Target, an excisionase family DNA binding protein from Maribacter: MLKKTTQVDHVSAEDLTRTILDGVEQKINAFEERLTSKEPPEFLNRNQVANYLGISLPTVHDWSKKGILKPYKIGNRVRYRREDIIATLERSRES

Starting binder, a 113-residue nanobody: QVQLQESGGGLVQPGGSLRLSCAASGTRRLSYKVGWYRQAPGKERELVASISRSGNTVYAESVEGRFTISRDNVKNTLYLQMNSLKPEDTAMYYCRDLYRNSWGQGTQVTVSS

Predicted complex (target, then binder):
Amino acid sequence: MLKKTTQVDHVSAEDLTRTILDGVEQKINAFEERLTSKEPPEFLNRNQVANYLGISLPTVHDWSKKGILKPYKIGNRVRYRREDIIATLERSRES
Amino acid sequence: QVQLQESGGGLVQPGGSLRLSCAASGTRRLSYKVGWYRQAPGKERELVASISRSGNTVYAESVEGRFTISRDNVKNTLYLQMNSLKPEDTAMYYCRDLYRNSWGQGTQVTVSS
């Protein structure tokens, strides 16, 4: 009886609170991930880049080689940050 | 209030290695997406690598294969292992919590002979 009470105190309110808060945080993380799936994609493929910039696919390739576009690796796939593409478009239109 | 503190920067010779760390305080956990940015003198700040809580990674093509991002969700710490360093990697490196839009103060990495 007394030892069981002592063990409960060690696994006590602090430990239980931590466990509950960790569980809540996991659910919040999952919810945040679902919300971001509804936003414009952070990364674009070559076709999307060509469409955004009004250029051909070979030009997308050439600009990547020249450093005008910044390619990113996601696994084996090459992608472009939407923010970088928008910045490139804004510079082209303002010149 | 989330506070991010970078460490591990310094001066290193070409071909050398550094390991950057970013400790988060003011929160019980790093957000689900965190990353490293860098800014060289006279250039815009750029994403170097990011990692999700589930371990999905993104790398700038210029560092892929040389840099490895990782996170320790228990210690709330983000890491960047930088190998085969080149002079063009010289920059101020920033830790960023992408959802809270929080930035660290930065740690300088200088690669020169």
């Amino acid at each position: 009886m007394l030892k069981k009470t002592t063990q409960v105190d060690h696994v006590s309110a602090e430990d239980l609170t931590r466990t509950i808060l960790d569980g809540v945080e996991q659910k919040i993380n999952a919810f945040e991930e679902r919300l971001t799936s509804k936003e414009p994609p952070e990364f674009l493929n070559r076709n999307q880049v060509a469409n955004y910039l009004g250029i051909s696919l070979p030009t997308v390739h050439d600009w990547s080689k020249k450093g005008i576009l910044k390619p990113y690796k996601i696994g084996n796939r090459v992608r472009y940050r939407r923010e970088d593409i928008i910045a490139t478009l804004e510079r082209s239109r303002e010149s | 209030q989330v506070q991010l503190q970078e460490s591990g920067g310094g001066l290193v010779q070409p071909g050398g290695s550094l390991r950057l760390s970013c400790a988060a305080s003011g929160t019980r956990r790093l957000s689900y997406k965190v990353g490293w940015y860098r800014q060289a003198p006279g250039k815009e700040r750029e994403l170097v690598a990011s990692i999700s809580r589930s371990g999905n990674t993104v790398y700038a093509e210029s560092v892929e294969g040389r840099f490895t991002i990782s996170r320790d969700n228990v210690k709330n710490t983000l890491y960047l292992q930088m190998n085969s360093l080149k002079p063009e990697d010289t920059a101020m490196y920033y830790c960023r919590d992408l959802y809270r839009n929080s930035w660290g103060q930065g740690t300088q990495v200088t690669v020169s002979s």

The site has two parts. An acidic target helix carrying Glu25, Glu32 and Glu33 faces the binder's CDR loops. A strand region around target Tyr72, Lys73 and Ile74, with nearby Phe43, meets CDR2 and the framework.

Numbering is sequential along each chain and follows no antibody scheme, and residues belong to the binder unless assigned to the target. All structures and effects on binding are computed, not measured.

## Design 1

Tyr32Ile, Ser52Gln, Tyr59Ile and Tyr99Ile together are favored by the calculation, and this design becomes the baseline. In CDR3, Ile99 packs against target Glu32, which the tyrosine only grazes, and framework Glu64 gains a salt bridge to target Lys73. Position 32 keeps its contact with target Glu33, position 59 keeps its backbone hydrogen bond to target Lys73, and position 52 still has no stable partner. No single edit can be credited.

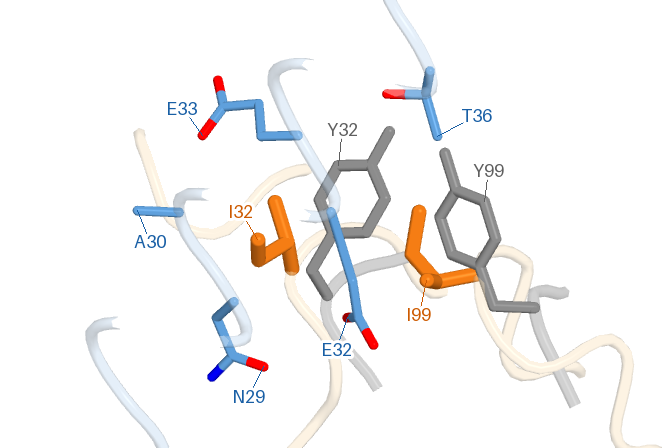
Tyr32Ile and Tyr99Ile near target Glu32 and Glu33, with old side chains gray, new ones orange and target residues blue. These views use one predicted model apiece and draw its polar contacts as dashes; a bond that most other predictions lack is treated as absent in the text.

## Design 2

Val58Gln is far less likely to bind, by the model. Val58 in CDR2 rests on target Phe43, Tyr72 and Ile74, whereas the variant cannot be placed reliably. A polar amide probably suits this hydrophobic patch poorly.

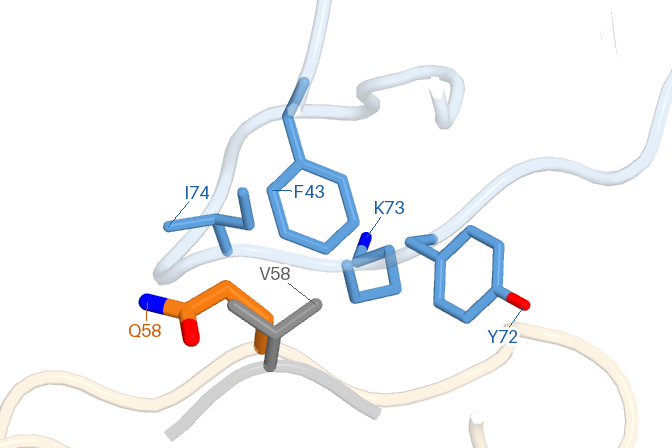
Val58Gln beside target Phe43, Tyr72 and Ile74.

## Design 3

Arg29Asn with Ile59Asp is disfavored. In CDR1, Arg29 lies against target Glu25, a contact that the shorter, neutral asparagine loses. Asp59 retains the backbone bond to target Lys73. Both edits make the binder more negative, which may be unhelpful near an acidic helix.

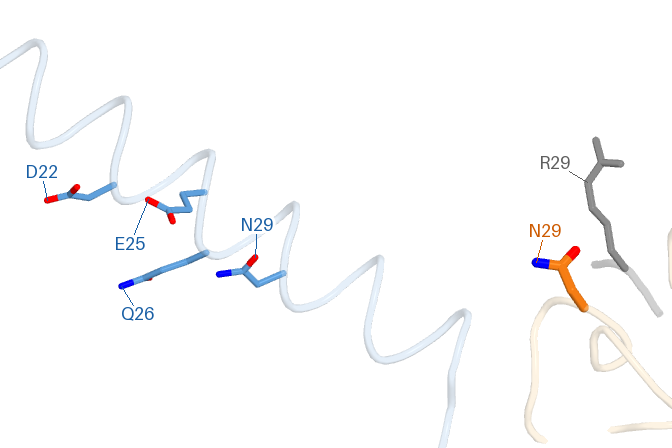
Arg29Asn near target Glu25 and Asn29.

## Design 4

Arg28Val, Gln52Thr, Ile59Tyr and Ile99Arg lower the modelled likelihood of binding. The salt bridges from Arg28 to target Asp22 and from Glu64 to target Lys73 disappear, although the backbone bond at position 59 holds. Position 99 trades packing on target Glu32 for a salt bridge with target Glu39, which apparently does not compensate. Position 52 stays unengaged.

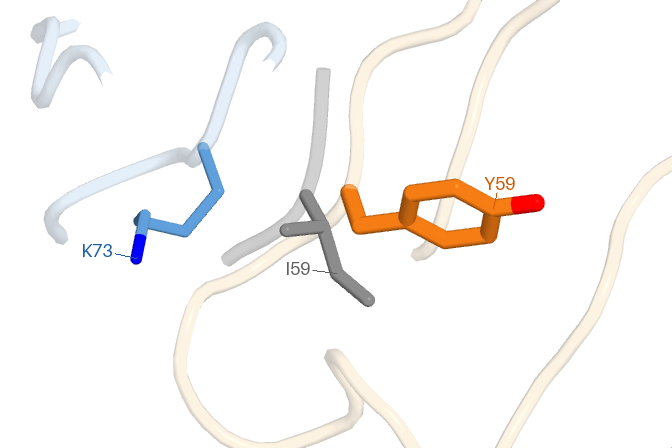
Ile59Tyr beside target Lys73.

## Design 5

Combining Gln52Leu, Val58Ile, Ile59Val and Ile99Thr gives a design the calculation disfavors. Ile58 covers the same hydrophobic patch as valine, Val59 keeps the backbone bond, and Leu52 finds no partner. Thr99 loses contact with target Glu32 and the Glu64 salt bridge breaks again, either of which may contribute.

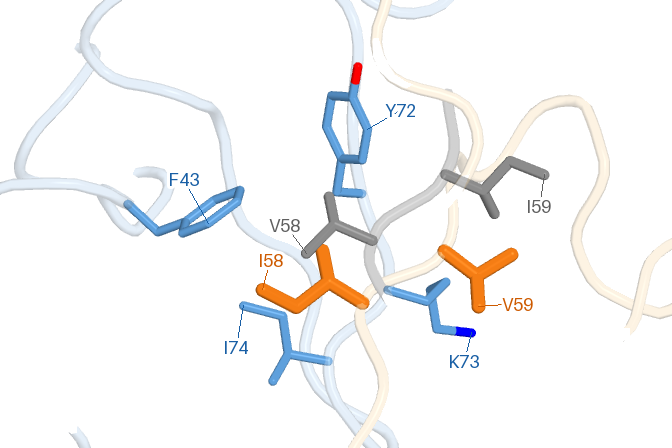
Val58Ile and Ile59Val with target Phe43, Tyr72, Lys73 and Ile74.

## Design 6

Ile32His and Gln52His leave the prediction about level with the baseline. In CDR1, position 32 gives up packing on target Glu33 for a faint contact with target Thr36, while position 52 remains free. That packing seems dispensable.

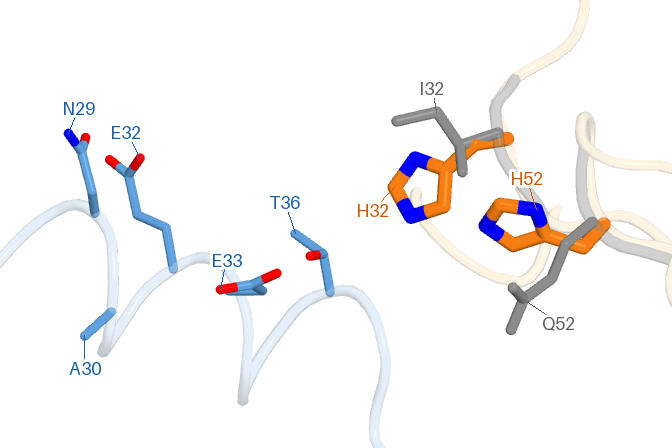
Ile32His and Gln52His near target Glu33 and Thr36.

## Design 7

With Ile32Tyr and Ile99Val, binding is about as likely as before, by the model. Tyr32 packs against target Glu32 instead of Glu33 and hydrogen bonds to target Thr36. The smaller Val99 loses its hold on target Glu32. These changes may offset each other, or each may matter little.

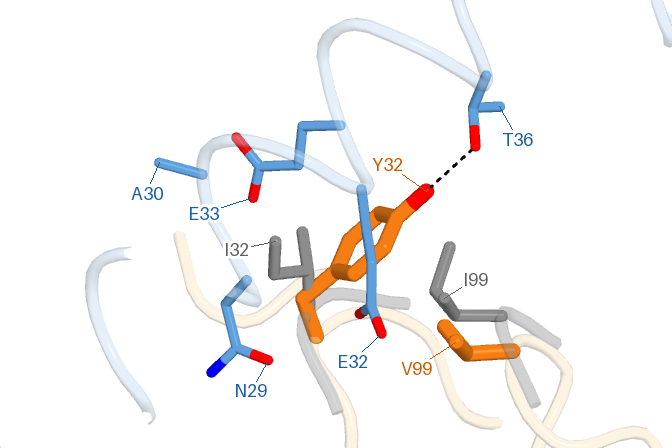
Ile32Tyr and Ile99Val near target Glu32, Glu33 and Thr36.

## Design 8

Arg28Gly plus Ile32Tyr is neither favored nor disfavored. Both the salt bridge to target Asp22 and the packing on target Glu33 are lost without replacement, suggesting that neither carries much of the interface.

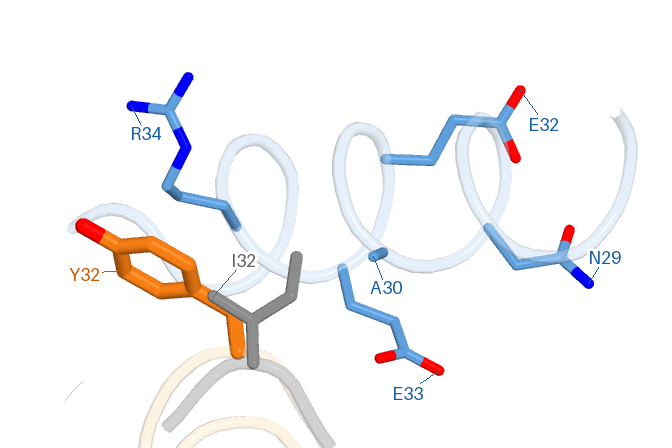
Ile32Tyr near target Asn29, Glu32 and Glu33.

## Design 9

Ile32Tyr, Arg53Tyr, Ile59Tyr and Ile99Arg make binding less likely in the model. Tyr32 spreads over target Asn29, Glu32 and Glu33, Tyr53 meets target Ala30, and Arg99 forms a salt bridge with target Glu32. Tyr59 keeps the backbone bond, but Glu64 loses its salt bridge to target Lys73. Added helix contacts may not make up for a disturbance at the strand.

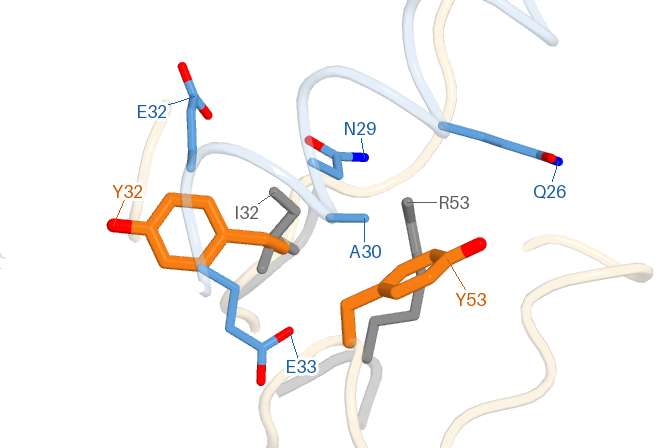
Ile32Tyr and Arg53Tyr with target Asn29, Ala30, Glu32 and Glu33.

## Design 10

Arg28Tyr, Arg29Asn, Val58Arg and Ile99His are strongly disfavored. The calculation yields no dependable complex, so the new contacts are unknown. A long, charged side chain on the hydrophobic patch under Val58 is a plausible cause, consistent with Design 2, though the other edits may share responsibility.

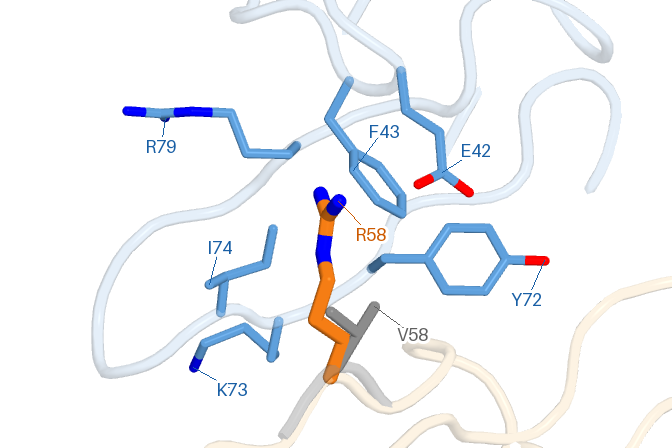
Val58Arg laid onto the baseline pose, near target Phe43, Tyr72 and Ile74.

## Design 11

Thr27Ile makes little difference to the prediction. Without its hydroxyl, this CDR1 position loses a hydrogen bond to target Glu25. Arg29 gains a salt bridge to the same glutamate, possibly in compensation.

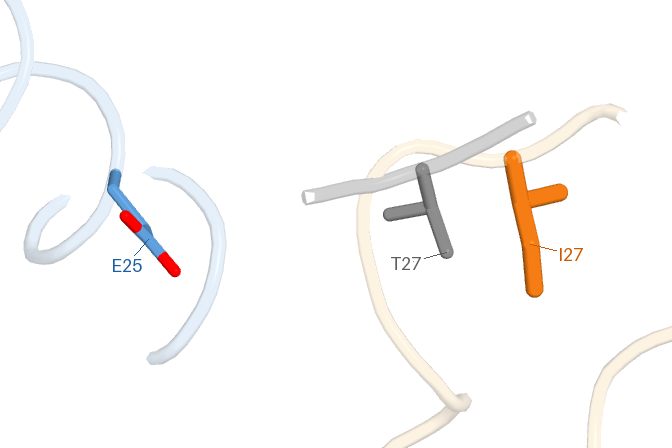
Thr27Ile beside target Glu25.

## Design 12

Arg28Pro is about as likely to bind as the baseline, by the model. Proline removes both the packing and the salt bridge with target Asp22. As the only edit, it gives direct evidence that this pairing is expendable.

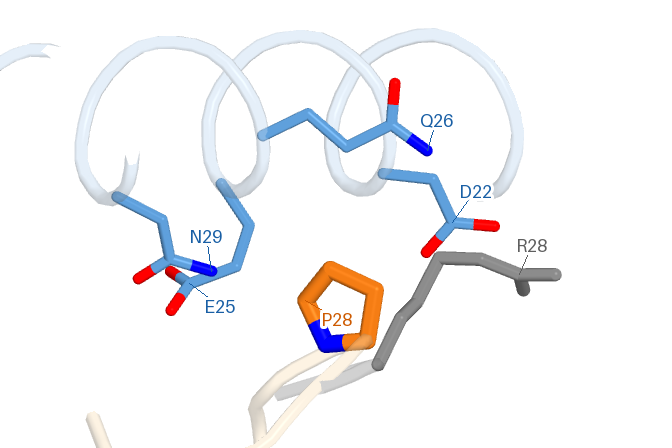
Arg28Pro near target Asp22 and Glu25, with the old binder laid onto the new pose.

## Design 13

Arg28Asn and Arg100Asn also leave the computed outcome essentially unchanged. Position 28 releases target Asp22, position 100 in CDR3 loses its glancing contacts with target Asn29 and Glu32, and Ile32 comes off target Glu33. None of these appears essential in this baseline.

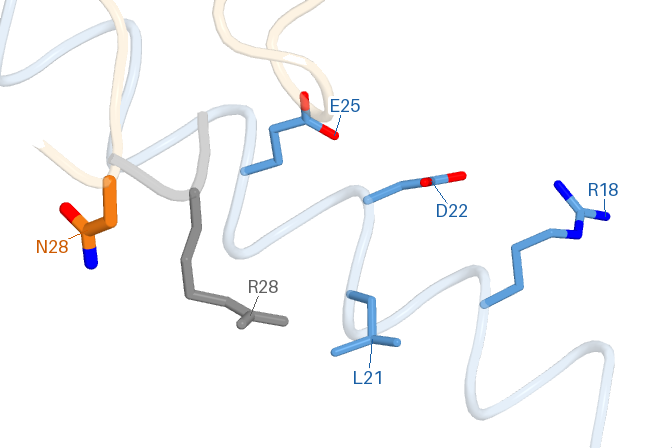
Arg28Asn near target Asp22 and Glu25.

## Design 14

The set Arg29Gln, Ile59Leu, Ile99Leu and Arg100Gly is disfavored by the calculation. The leucines preserve the backbone bond to target Lys73 and the packing on target Glu32, while Gly100 sheds only marginal contacts. Gln29 merely brushes target Glu25 and Asn29. The lost charge at position 29 or the altered shape at position 59 could be responsible.

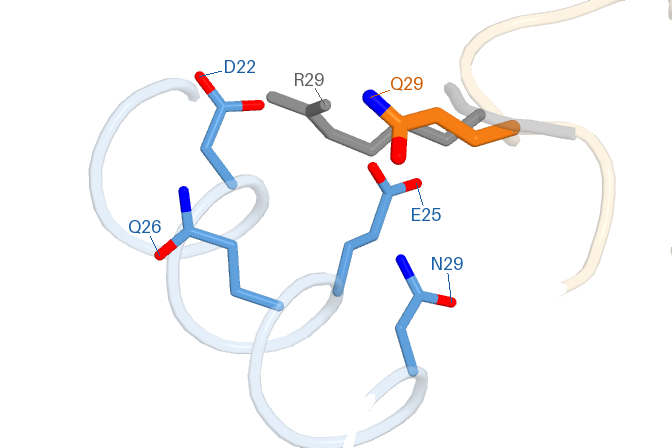
Arg29Gln near target Glu25 and Asn29.

## Design 15

Arg29Lys with Ile59Trp is less likely to bind, by the model. Lysine keeps the positive charge and the packing on target Glu25, and tryptophan keeps the backbone bond to target Lys73. The contacts do not explain the result.

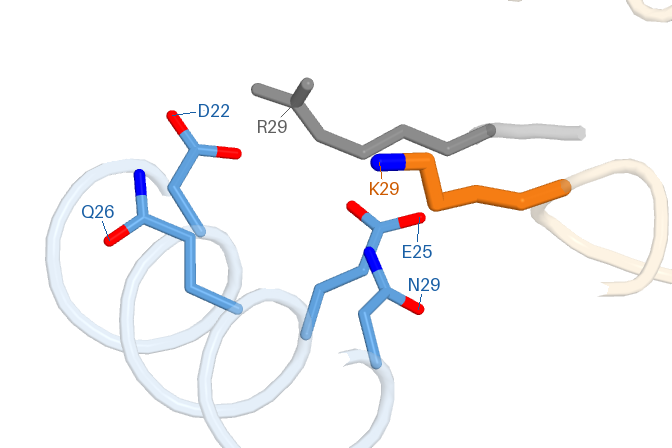
Arg29Lys near target Glu25 and Asn29.

## Design 16

Ile32Thr and Ile59Ala are disfavored as a pair. Thr32 loses target Glu33, while Ala59 maintains the backbone bond. Since the same loss at position 32 is tolerated elsewhere, the smaller side chain at position 59 is the likelier cause.

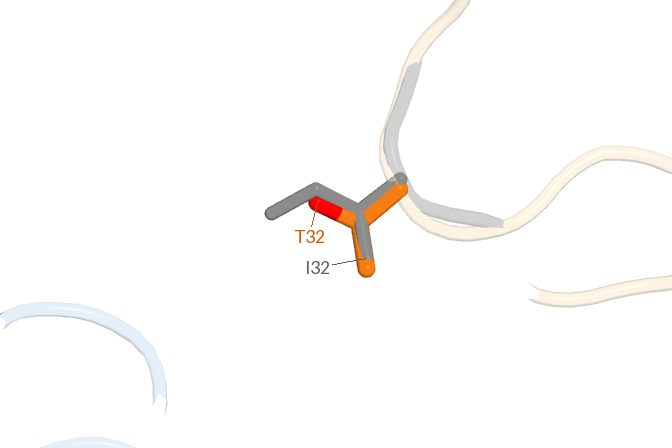
Ile32Thr, with the old binder laid onto the new pose and no target residue close enough to draw.

## Design 17

Thr57Pro with Leu98Asn is more likely to bind, by the model, and both edits join those of Design 1 in the baseline. Pro57, like threonine, only skims target Lys73, Ile74 and Gly75, and position 98 has no stable target contact before or after. Elsewhere, Leu47 gains packing on target Phe43 and Asn56 on target Ile74 and Gly75, while Glu61 loses it on target Lys73. Proline may stiffen CDR2 in a useful shape, but its effect is not isolated.

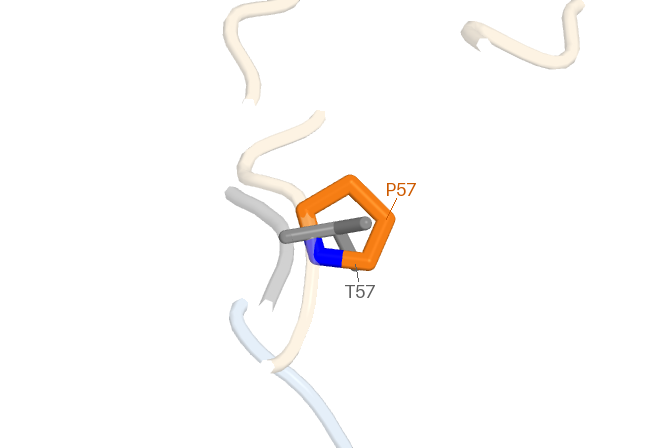
Thr57Pro, with no target residue close enough to draw.

## Design 18

Arg53Gly is favored by the calculation and enters the baseline. This CDR2 arginine only grazes target Asn29 and Glu32, and glycine makes no lasting contact. However, Arg29 gains a salt bridge to target Glu25, Ile32 packs against target Asn29, and Gln52 hydrogen bonds to target Thr36, although Asn56 leaves target Ile74. Removing a bulky side chain may let the loops settle against the helix.

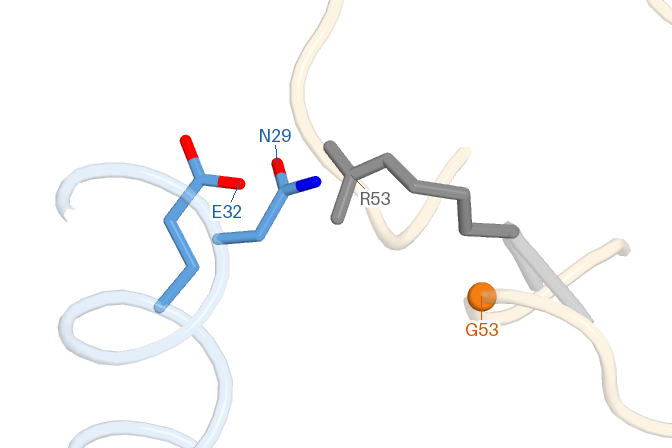
Arg53Gly near target Asn29 and Glu32.

## Design 19

Arg29Glu and Arg100Lys make binding far less likely, by the model. In the baseline, Arg29 forms salt bridges with target Glu25 and Glu32, packs against target Ile28 and hydrogen bonds to target Asn29, while Arg100 pairs with target Glu32. All of these vanish, as do the contacts of Ile32 with target Glu32 and of Glu44 with target Arg91. Repulsion between Glu29 and the acidic helix is a likely cause, though Lys100 may contribute.

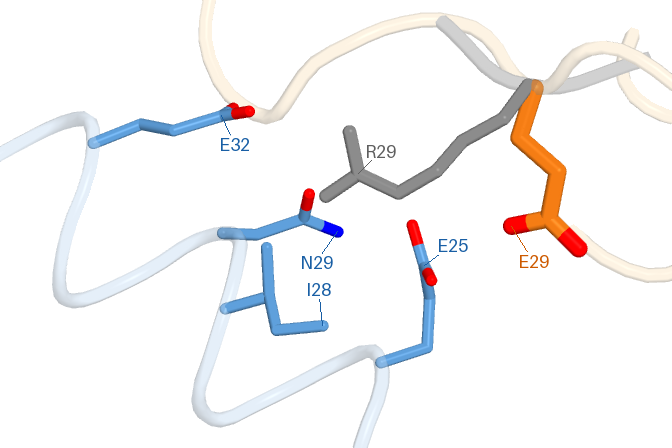
Arg29Glu with target Glu25, Ile28, Asn29 and Glu32.

## Final design and target preferences

Design 18 is the best overall and is far more likely to bind than the start, by the model, with a confidently predicted interface. It carries Tyr32Ile, Ser52Gln, Arg53Gly, Thr57Pro, Tyr59Ile, Leu98Asn and Tyr99Ile.

Final sequence: QVQLQESGGGLVQPGGSLRLSCAASGTRRLSIKVGWYRQAPGKERELVASIQGSGNPVIAESVEGRFTISRDNVKNTLYLQMNSLKPEDTAMYYCRDNIRNSWGQGTQVTVSS

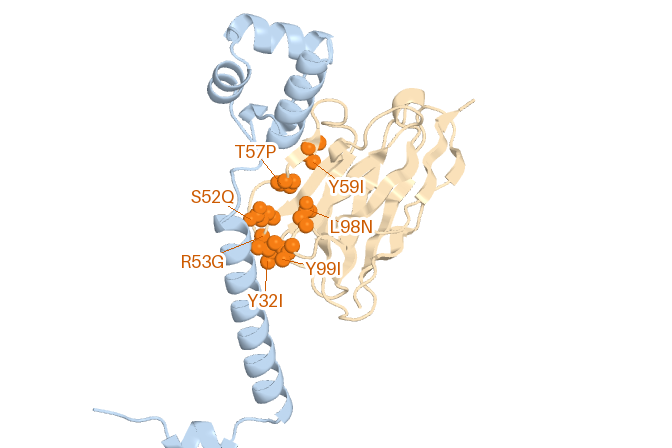
The final complex, with the target pale blue, the binder pale orange and side chains that differ from the start as orange spheres.

At the strand, the predictions favor a compact hydrophobic residue at position 58, with Val58 and Leu47 covering target Phe43 and Tyr72. Positions 59 and 61 pair with the target backbone, while framework Glu44, Glu46 and Glu64 form salt bridges with target Arg91, Lys70 and Lys73, respectively. Isoleucine appears preferred at position 59: every design replacing it fares worse, though each also carries other edits.

At the acidic helix, the predictions favor arginine at position 29 and glycine at position 53, with Ile99 and Arg100 meeting target Glu32. Pro57 and Asn98 are favored as a pair, and positions 27, 28 and 32 tolerate several substitutions. The calculations argue against a polar or charged side chain at position 58, and against replacing Arg29, above all with an acidic residue.